# Side-chain requirements of a minibinder against a bacterial mRNA interferase

The starting design is a 72-residue minibinder of four helices, which rests against a bacterial mRNA interferase with helix 3 at the centre of the interface and helices 1 and 4 supplying further contacts.

Target sequence: MRKRGEIWLADLNPRRGTEPGKTRPVLIVQAQALLDAGHPSTLIIPLSTQLIDDAEPLRLRMTAQGKLRKDSDLLVDQLRAIDNQRLIEGPLTRLTTIQLRAVTHALKEVMDLG

Starting binder sequence: SMKKRQAVLRKVGEENGPEAMFEVMKKFAEAIAKATGEDYKNVMYAHLFLAEALGIITKEEYLKFVAEVMKS

Here is the predicted structure of the unmutated complex.
Amino acid sequence: MRKRGEIWLADLNPRRGTEPGKTRPVLIVQAQALLDAGHPSTLIIPLSTQLIDDAEPLRLRMTAQGKLRKDSDLLVDQLRAIDNQRLIEGPLTRLTTIQLRAVTHALKEVMDLG
Amino acid sequence: SMKKRQAVLRKVGEENGPEAMFEVMKKFAEAIAKATGEDYKNVMYAHLFLAEALGIITKEEYLKFVAEVMKS
Repeated sequence: MRKRGEIWLADLNPRRGTEPGKTRPVLIVQAQALLDAGHPSTLIIPLSTQLIDDAEPLRLRMTAQGKLRKDSDLLVDQLRAIDNQRLIEGPLTRLTTIQLRAVTHALKEVMDLG
Repeated sequence: SMKKRQAVLRKVGEENGPEAMFEVMKKFAEAIAKATGEDYKNVMYAHLFLAEALGIITKEEYLKFVAEVMKS
């Protein structure tokens, strides 16, 4: 059973539009109720090891933890839903509650409606 | 952009209610799916997630609209 806040390896190929492709880690942000109900798609935020400093809230830095072996940026502006079959392997790690609140805050800042 | 679309959805939701907002969201998602090749339902799920996160719709409305998209 997958949990909100877990990082999984996902197959994001083929590329669509300007979004990142490749097989890469993703953060599950999907509501736990939908995960528990077996909803066929999962809301995710992809990670990149191409680190860009001072890019908050578009990117949130994560240090390596658990099986996520490299420091990464969460690509907050690349939130998307993916079919569950694209989630290949995990969990690599799970974010703490504090880390997840930072992600939620960044999502709101990216979308600040003025 | 997603930011601009969510601003429109907020205004429609405030002025005409969540069902009208959902109809406008479907038009956005149809256009995005056509332009990008992304799956229409997955575009809808992302828009609904952000709308709930931004307070444009309630959690109850979010779950209801997700269920409607699943059935469509």

On binder helix 3, N42 and Y45 meet a largely polar patch around target S41, while F49, L50 and L54 cover a hydrophobic surface that includes target L43, L79 and M111. Helix 1 lies against target M111 and L113, and helix 4 against target L34, H39 and P40. All structures and binding outcomes here are computational estimates, and none has been measured.

## 1. T36→Q and Y45→S

Predicted binding to the target, given the binder mutations T36→Q and Y45→S, drops sharply. Binder T36, on helix 2, only grazes target R16, whereas Y45 rests against target H39 and S41. The mutant cannot be placed reliably on the target. Loss of the aromatic ring is a plausible cause, but the effects of the two mutations cannot be separated.

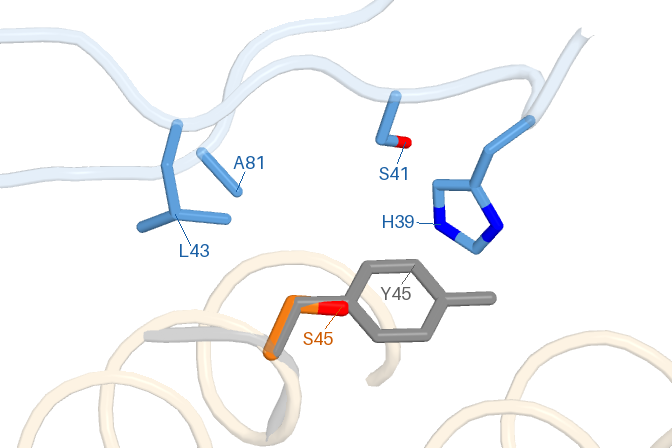
Y45→S laid onto the earlier design's pose, with the old side chain gray, the new one orange, and target H39, S41, L43 and A81 blue. These views use one predicted model apiece and draw its polar contacts as dashes; the text goes by what most predictions agree on, which may be fewer bonds.

## 2. T36→D and N42→G

With T36→D and N42→G in place, the target is predicted to be engaged far worse than by the starting design. Binder N42 hydrogen-bonds to target S41 and D83 and touches A81. Glycine has no side chain to make those bonds, which may explain why no dependable pose emerges, although the new aspartate could also contribute.

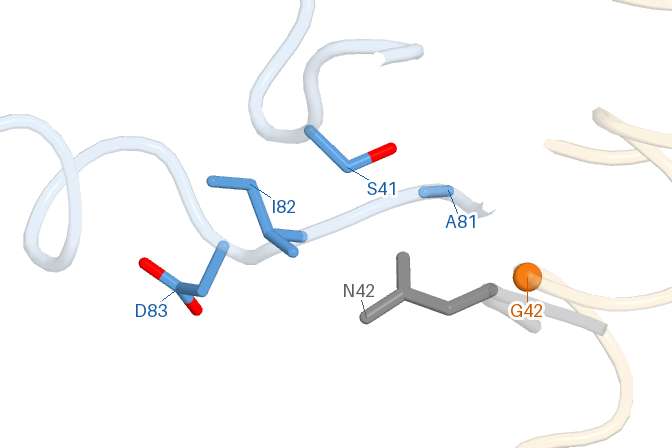
N42→G beside target S41, A81, I82 and D83.

## 3. T36→Y and N42→D

Per the model, T36→Y with N42→D probably lowers affinity greatly, and the binding mode becomes uncertain. Aspartate resembles asparagine in shape, but it lacks the amide hydrogen-bond donor and would bring a negative charge next to target D83. The bulky tyrosine at binder position 36 is an alternative explanation.

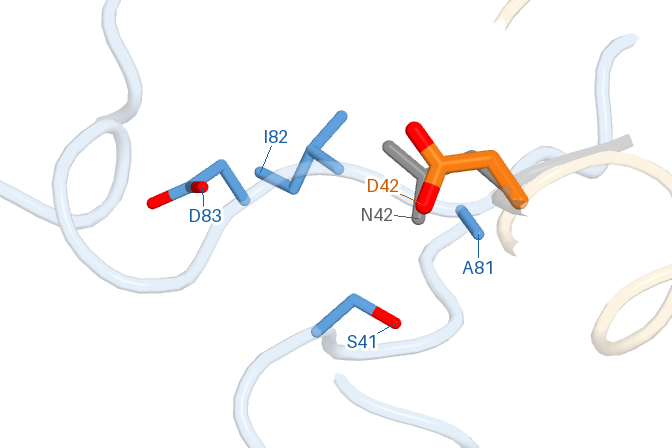
N42→D beside target S41, A81, I82 and D83.

## 4. Y45→L

Computed binding, given Y45→L alone, falls steeply, leaving no well-defined complex. Leucine is hydrophobic but offers neither a flat ring nor a hydroxyl to target H39 and S41. Like the earlier serine mutant, this result suggests that the patch suits tyrosine's particular shape and chemistry.

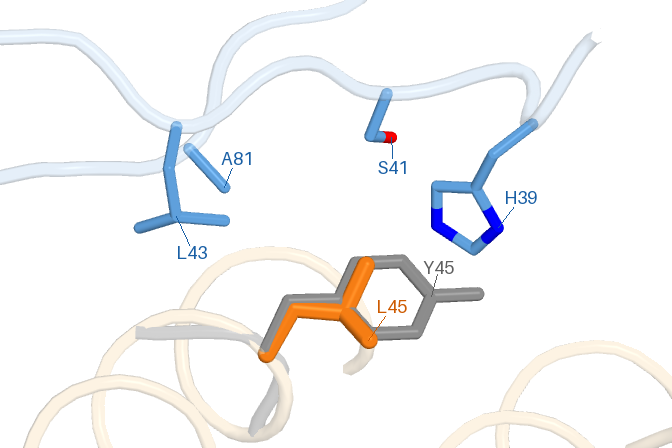
Y45→L laid onto the earlier pose, with target H39, S41, L43 and A81.

## 5. E38→R

With E38→R in place, modelled engagement is far poorer than for the starting design. Binder E38 sits in a loop near the similarly charged target E19, so reversing its charge might seem helpful, yet the mutant has no trustworthy placement. The contacts do not explain this result.

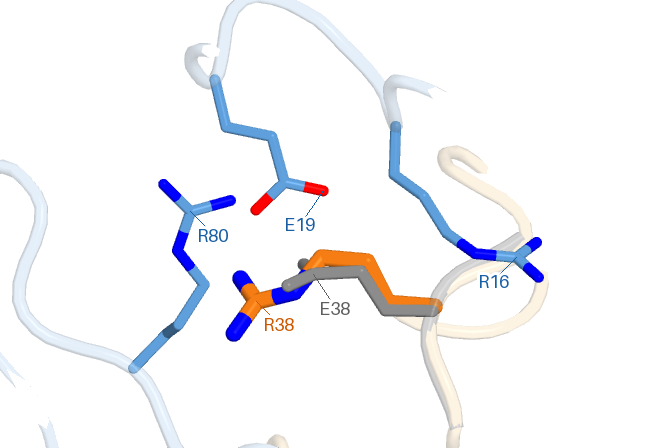
E38→R laid onto the earlier pose, with target R16, E19 and R80.

## 6. M70→A

According to the model, M70→A probably weakens affinity severely. Binder M70, near the end of helix 4, leans on target H39 and P40. Alanine is presumably too short to reach these rings, and the mutant's position on the target is unresolved.

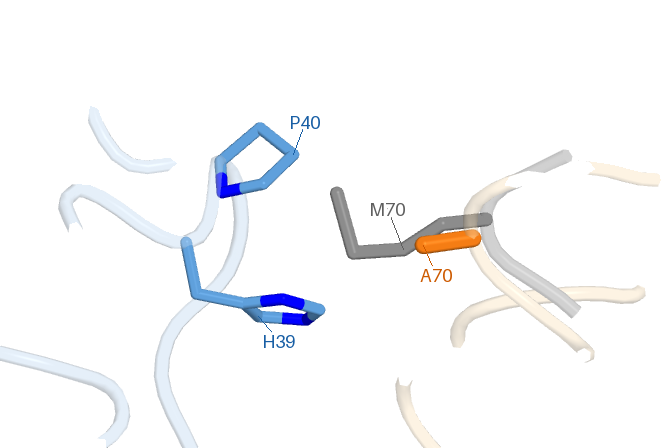
M70→A beside target H39 and P40.

## 7. A7→Q and L54→H

Expected binding, given A7→Q and L54→H, drops a long way. Binder A7 only brushes target L113, while L54 makes a nonpolar contact with target M111. No reliable arrangement is found for the mutant. The more polar histidine may suit methionine poorly, but neither mutation is tested alone.

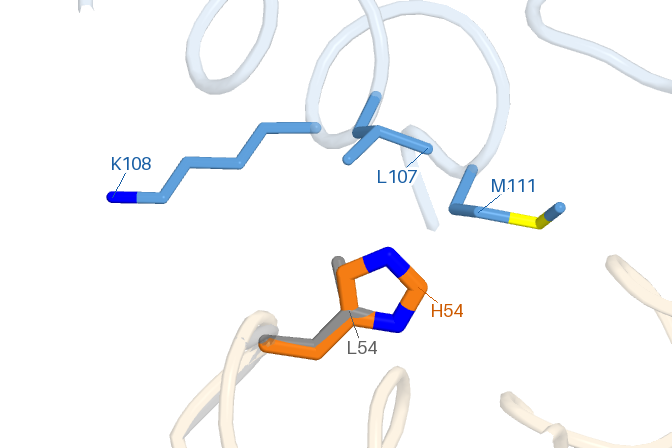
L54→H laid onto the earlier pose, with target L107, K108 and M111.

## 8. E38→N

With E38→N in place, the target is engaged far worse in the prediction, and the pose is uncertain. Removing the charge near target E19 thus fares badly, as reversing it does. Glutamate may support the binder's own loop, though the interface contacts offer no explanation.

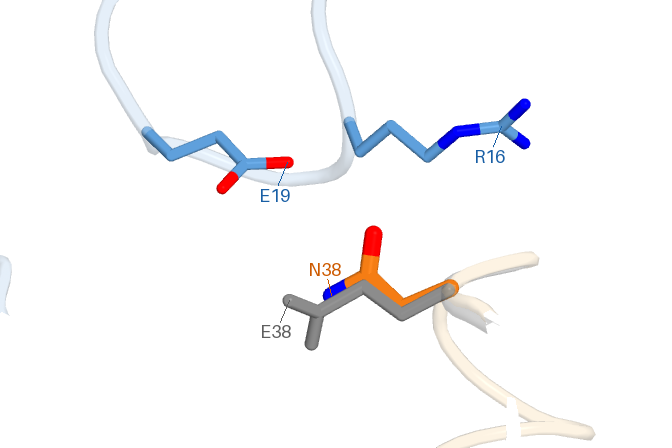
E38→N laid onto the earlier pose, with target R16 and E19.

## 9. F49→W

Per the model, F49→W probably costs a great deal of affinity. Binder F49 nestles among target V29, L43, L79 and L107, whereas the mutant finds no convincing fit. Tryptophan is also aromatic, so the likely difficulty is that its larger ring system overfills this pocket.

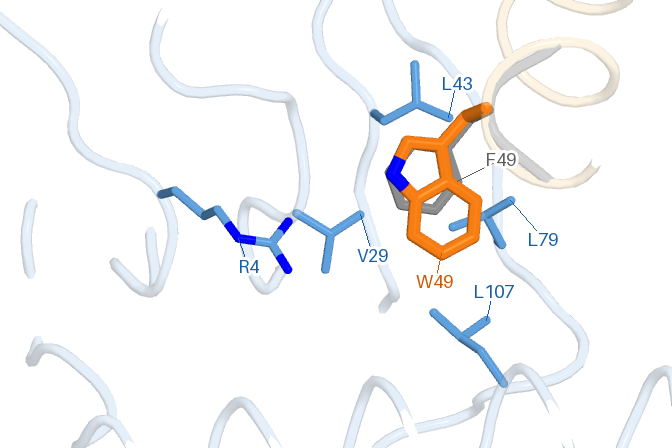
F49→W laid onto the earlier pose, with target R4, V29, L43, L79 and L107.

## 10. T36→H

Predicted binding, given T36→H, declines sharply. The glancing contact between binder T36 and target R16 does not account for the loss of a defined pose. Because this position is sensitive by itself, the outcomes of the first three mutants cannot be assigned solely to binder positions 42 and 45.

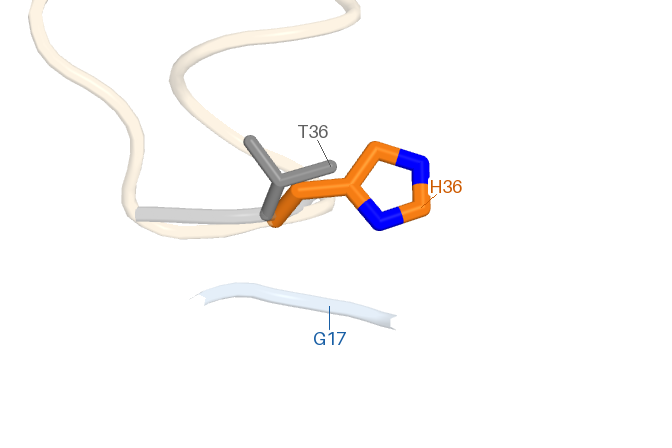
T36→H laid onto the earlier pose, with target G17.

## 11. F49→E and L54→D

With F49→E and L54→D in place, computed engagement is far worse than for the starting design, which remains the best design so far. The original side chains cover the hydrophobic pocket and target M111. Burying carboxylates there would carry a high desolvation cost, a likely reason that no credible complex is modelled.

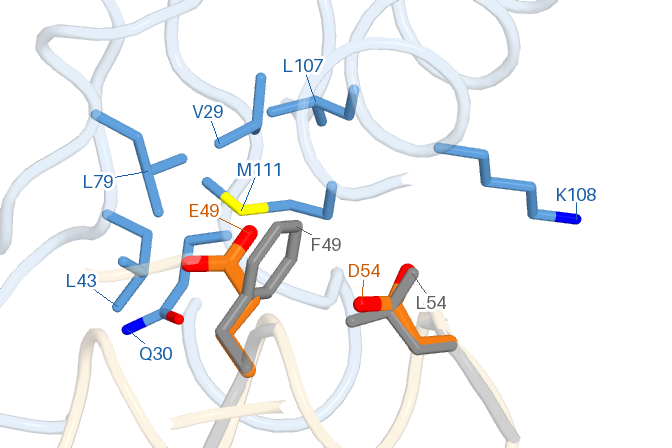
F49→E and L54→D laid onto the earlier pose, with target V29, Q30, L43, L79, L107, K108 and M111.

## 12. A46→T

The model indicates that A46→T probably boosts affinity greatly. Binder A46, in the middle of helix 3, scarcely reaches target L43, L79, R80 and A81. Threonine fits against the first three and hydrogen-bonds to the backbone of A81. Its methyl and hydroxyl groups appear well matched to a site where nonpolar side chains adjoin an accessible strand backbone. The mutation is carried forward.

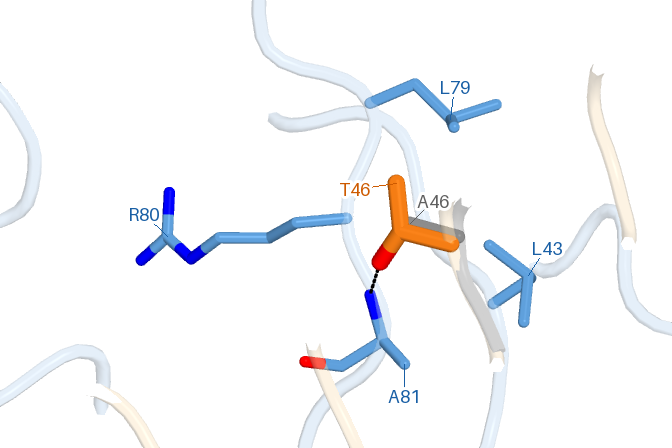
A46→T beside target L43, L79, R80 and A81.

## 13. N42→D and F49→Y

Modelled binding, given N42→D and F49→Y, drops far below that of the best design so far, with no secure pose. Aspartate would again face target D83, and tyrosine would push a hydroxyl toward target V29, L43 and L79. Either mismatch could be responsible, and neither mutation is kept.

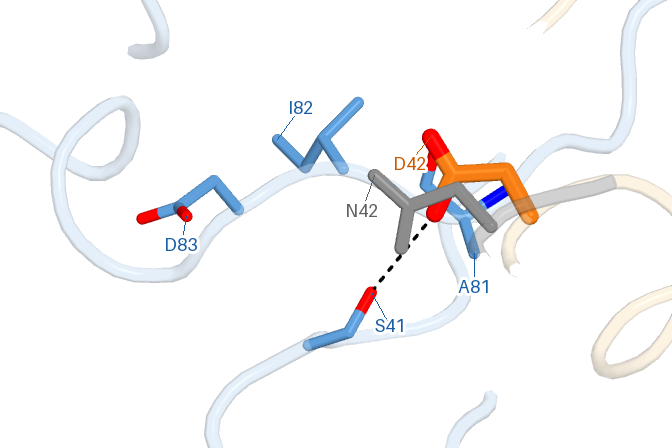
N42→D with target S41, A81, I82 and D83.

## 14. G13→A and M70→L

With G13→A and M70→L in place, the target is predicted to be engaged better than by the best design so far. Binder position 13 makes no lasting target contact before or after, though alanine may steady helix 1. Binder L70 retains the contacts with target H39 and P40, consistent with a need for more bulk than alanine offers, while T46 loses its contact with target L43. The contacts alone do not explain the gain, and both mutations are carried forward without individual credit.

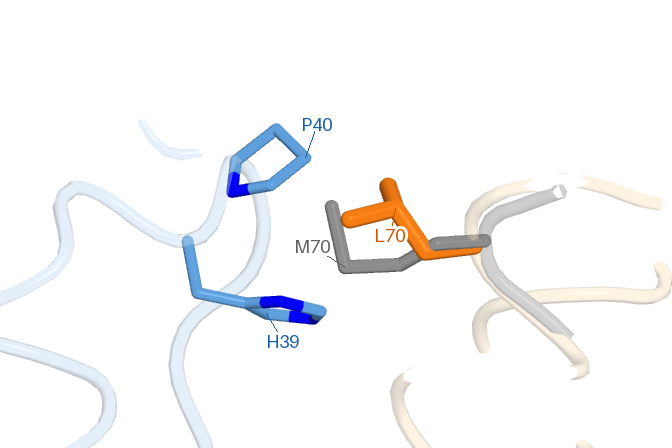
M70→L beside target H39 and P40.

## 15. M2→R

Per the model, M2→R probably lowers affinity by a wide margin. Binder M2 lies against target M111, whereas arginine finds no consistent partner. Binder K3 also loses contact with target M111, and binder L54 with target K108. Replacing this nonpolar contact with a charge seems to loosen the surrounding interface, and methionine is retained.

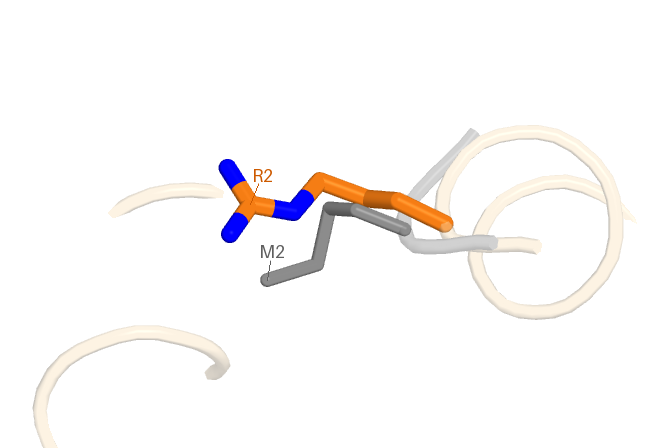
M2→R, with the old binder laid onto the new pose and no target residue drawn.

## 16. A53→I

Predicted binding, given A53→I, rises above that of the best design so far. Binder A53, on helix 3, only skims target K108, whereas isoleucine sits firmly against it, presumably using the aliphatic stretch of the lysine as a hydrophobic surface. The mutation is kept.

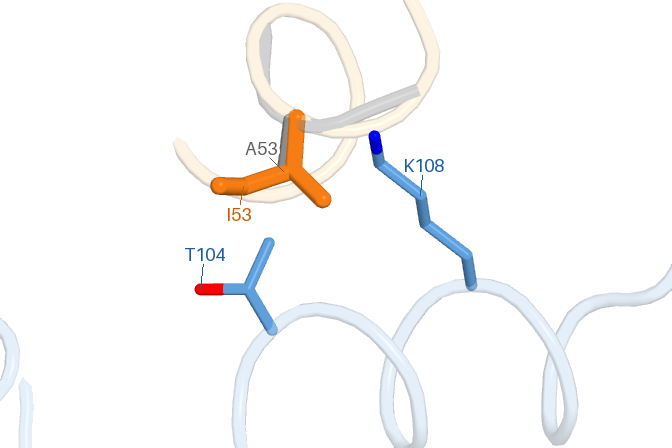
A53→I beside target T104 and K108.

## What the target asks of a binder

The best design overall carries G13→A, A46→T, A53→I and M70→L, and is predicted to bind far better than the starting design.

Final binder sequence: SMKKRQAVLRKVAEENGPEAMFEVMKKFAEAIAKATGEDYKNVMYTHLFLAEILGIITKEEYLKFVAEVLKS

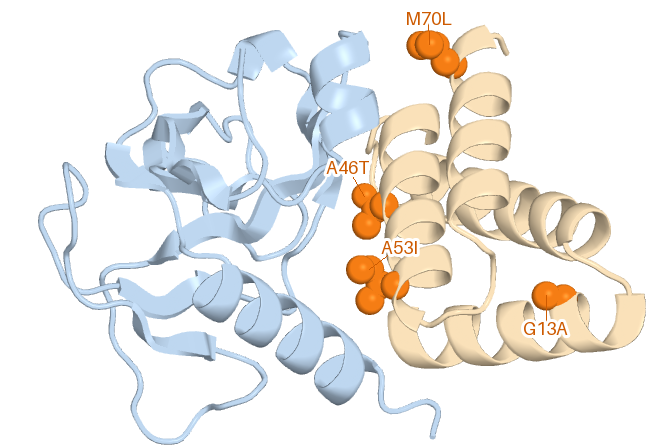
The final complex, with the target pale blue, the binder pale orange, and side chains that differ from the start as orange spheres.

The predictions favor a central helix that runs from polar to hydrophobic. At one end, binder N42 hydrogen-bonds to target S41 and D83, Y45 presents an aromatic ring to target H39, and T46 reaches the backbone of target A81. Further along, binder F49 fills the pocket formed by target V29, L43 and L79, while the aliphatic L50, I53 and L54 cover the surface around target K108 and M111.

At the flanks, the favored design places binder M2 against target M111, binder Y62, L63 and V66 around target L34, and a sizeable nonpolar side chain at binder position 70 against target H39 and P40.

The predictions disfavor charge on the hydrophobic contacts, a larger ring at binder position 49, and loss of the ring at 45 or of bulk at 70. They also support keeping binder N42 and L54, although these are changed only in double mutants, and leaving T36 and E38 alone despite their unpromising contacts. The clearest predicted gains come from modestly enlarging the helix 3 alanines that face the target but hardly reach it.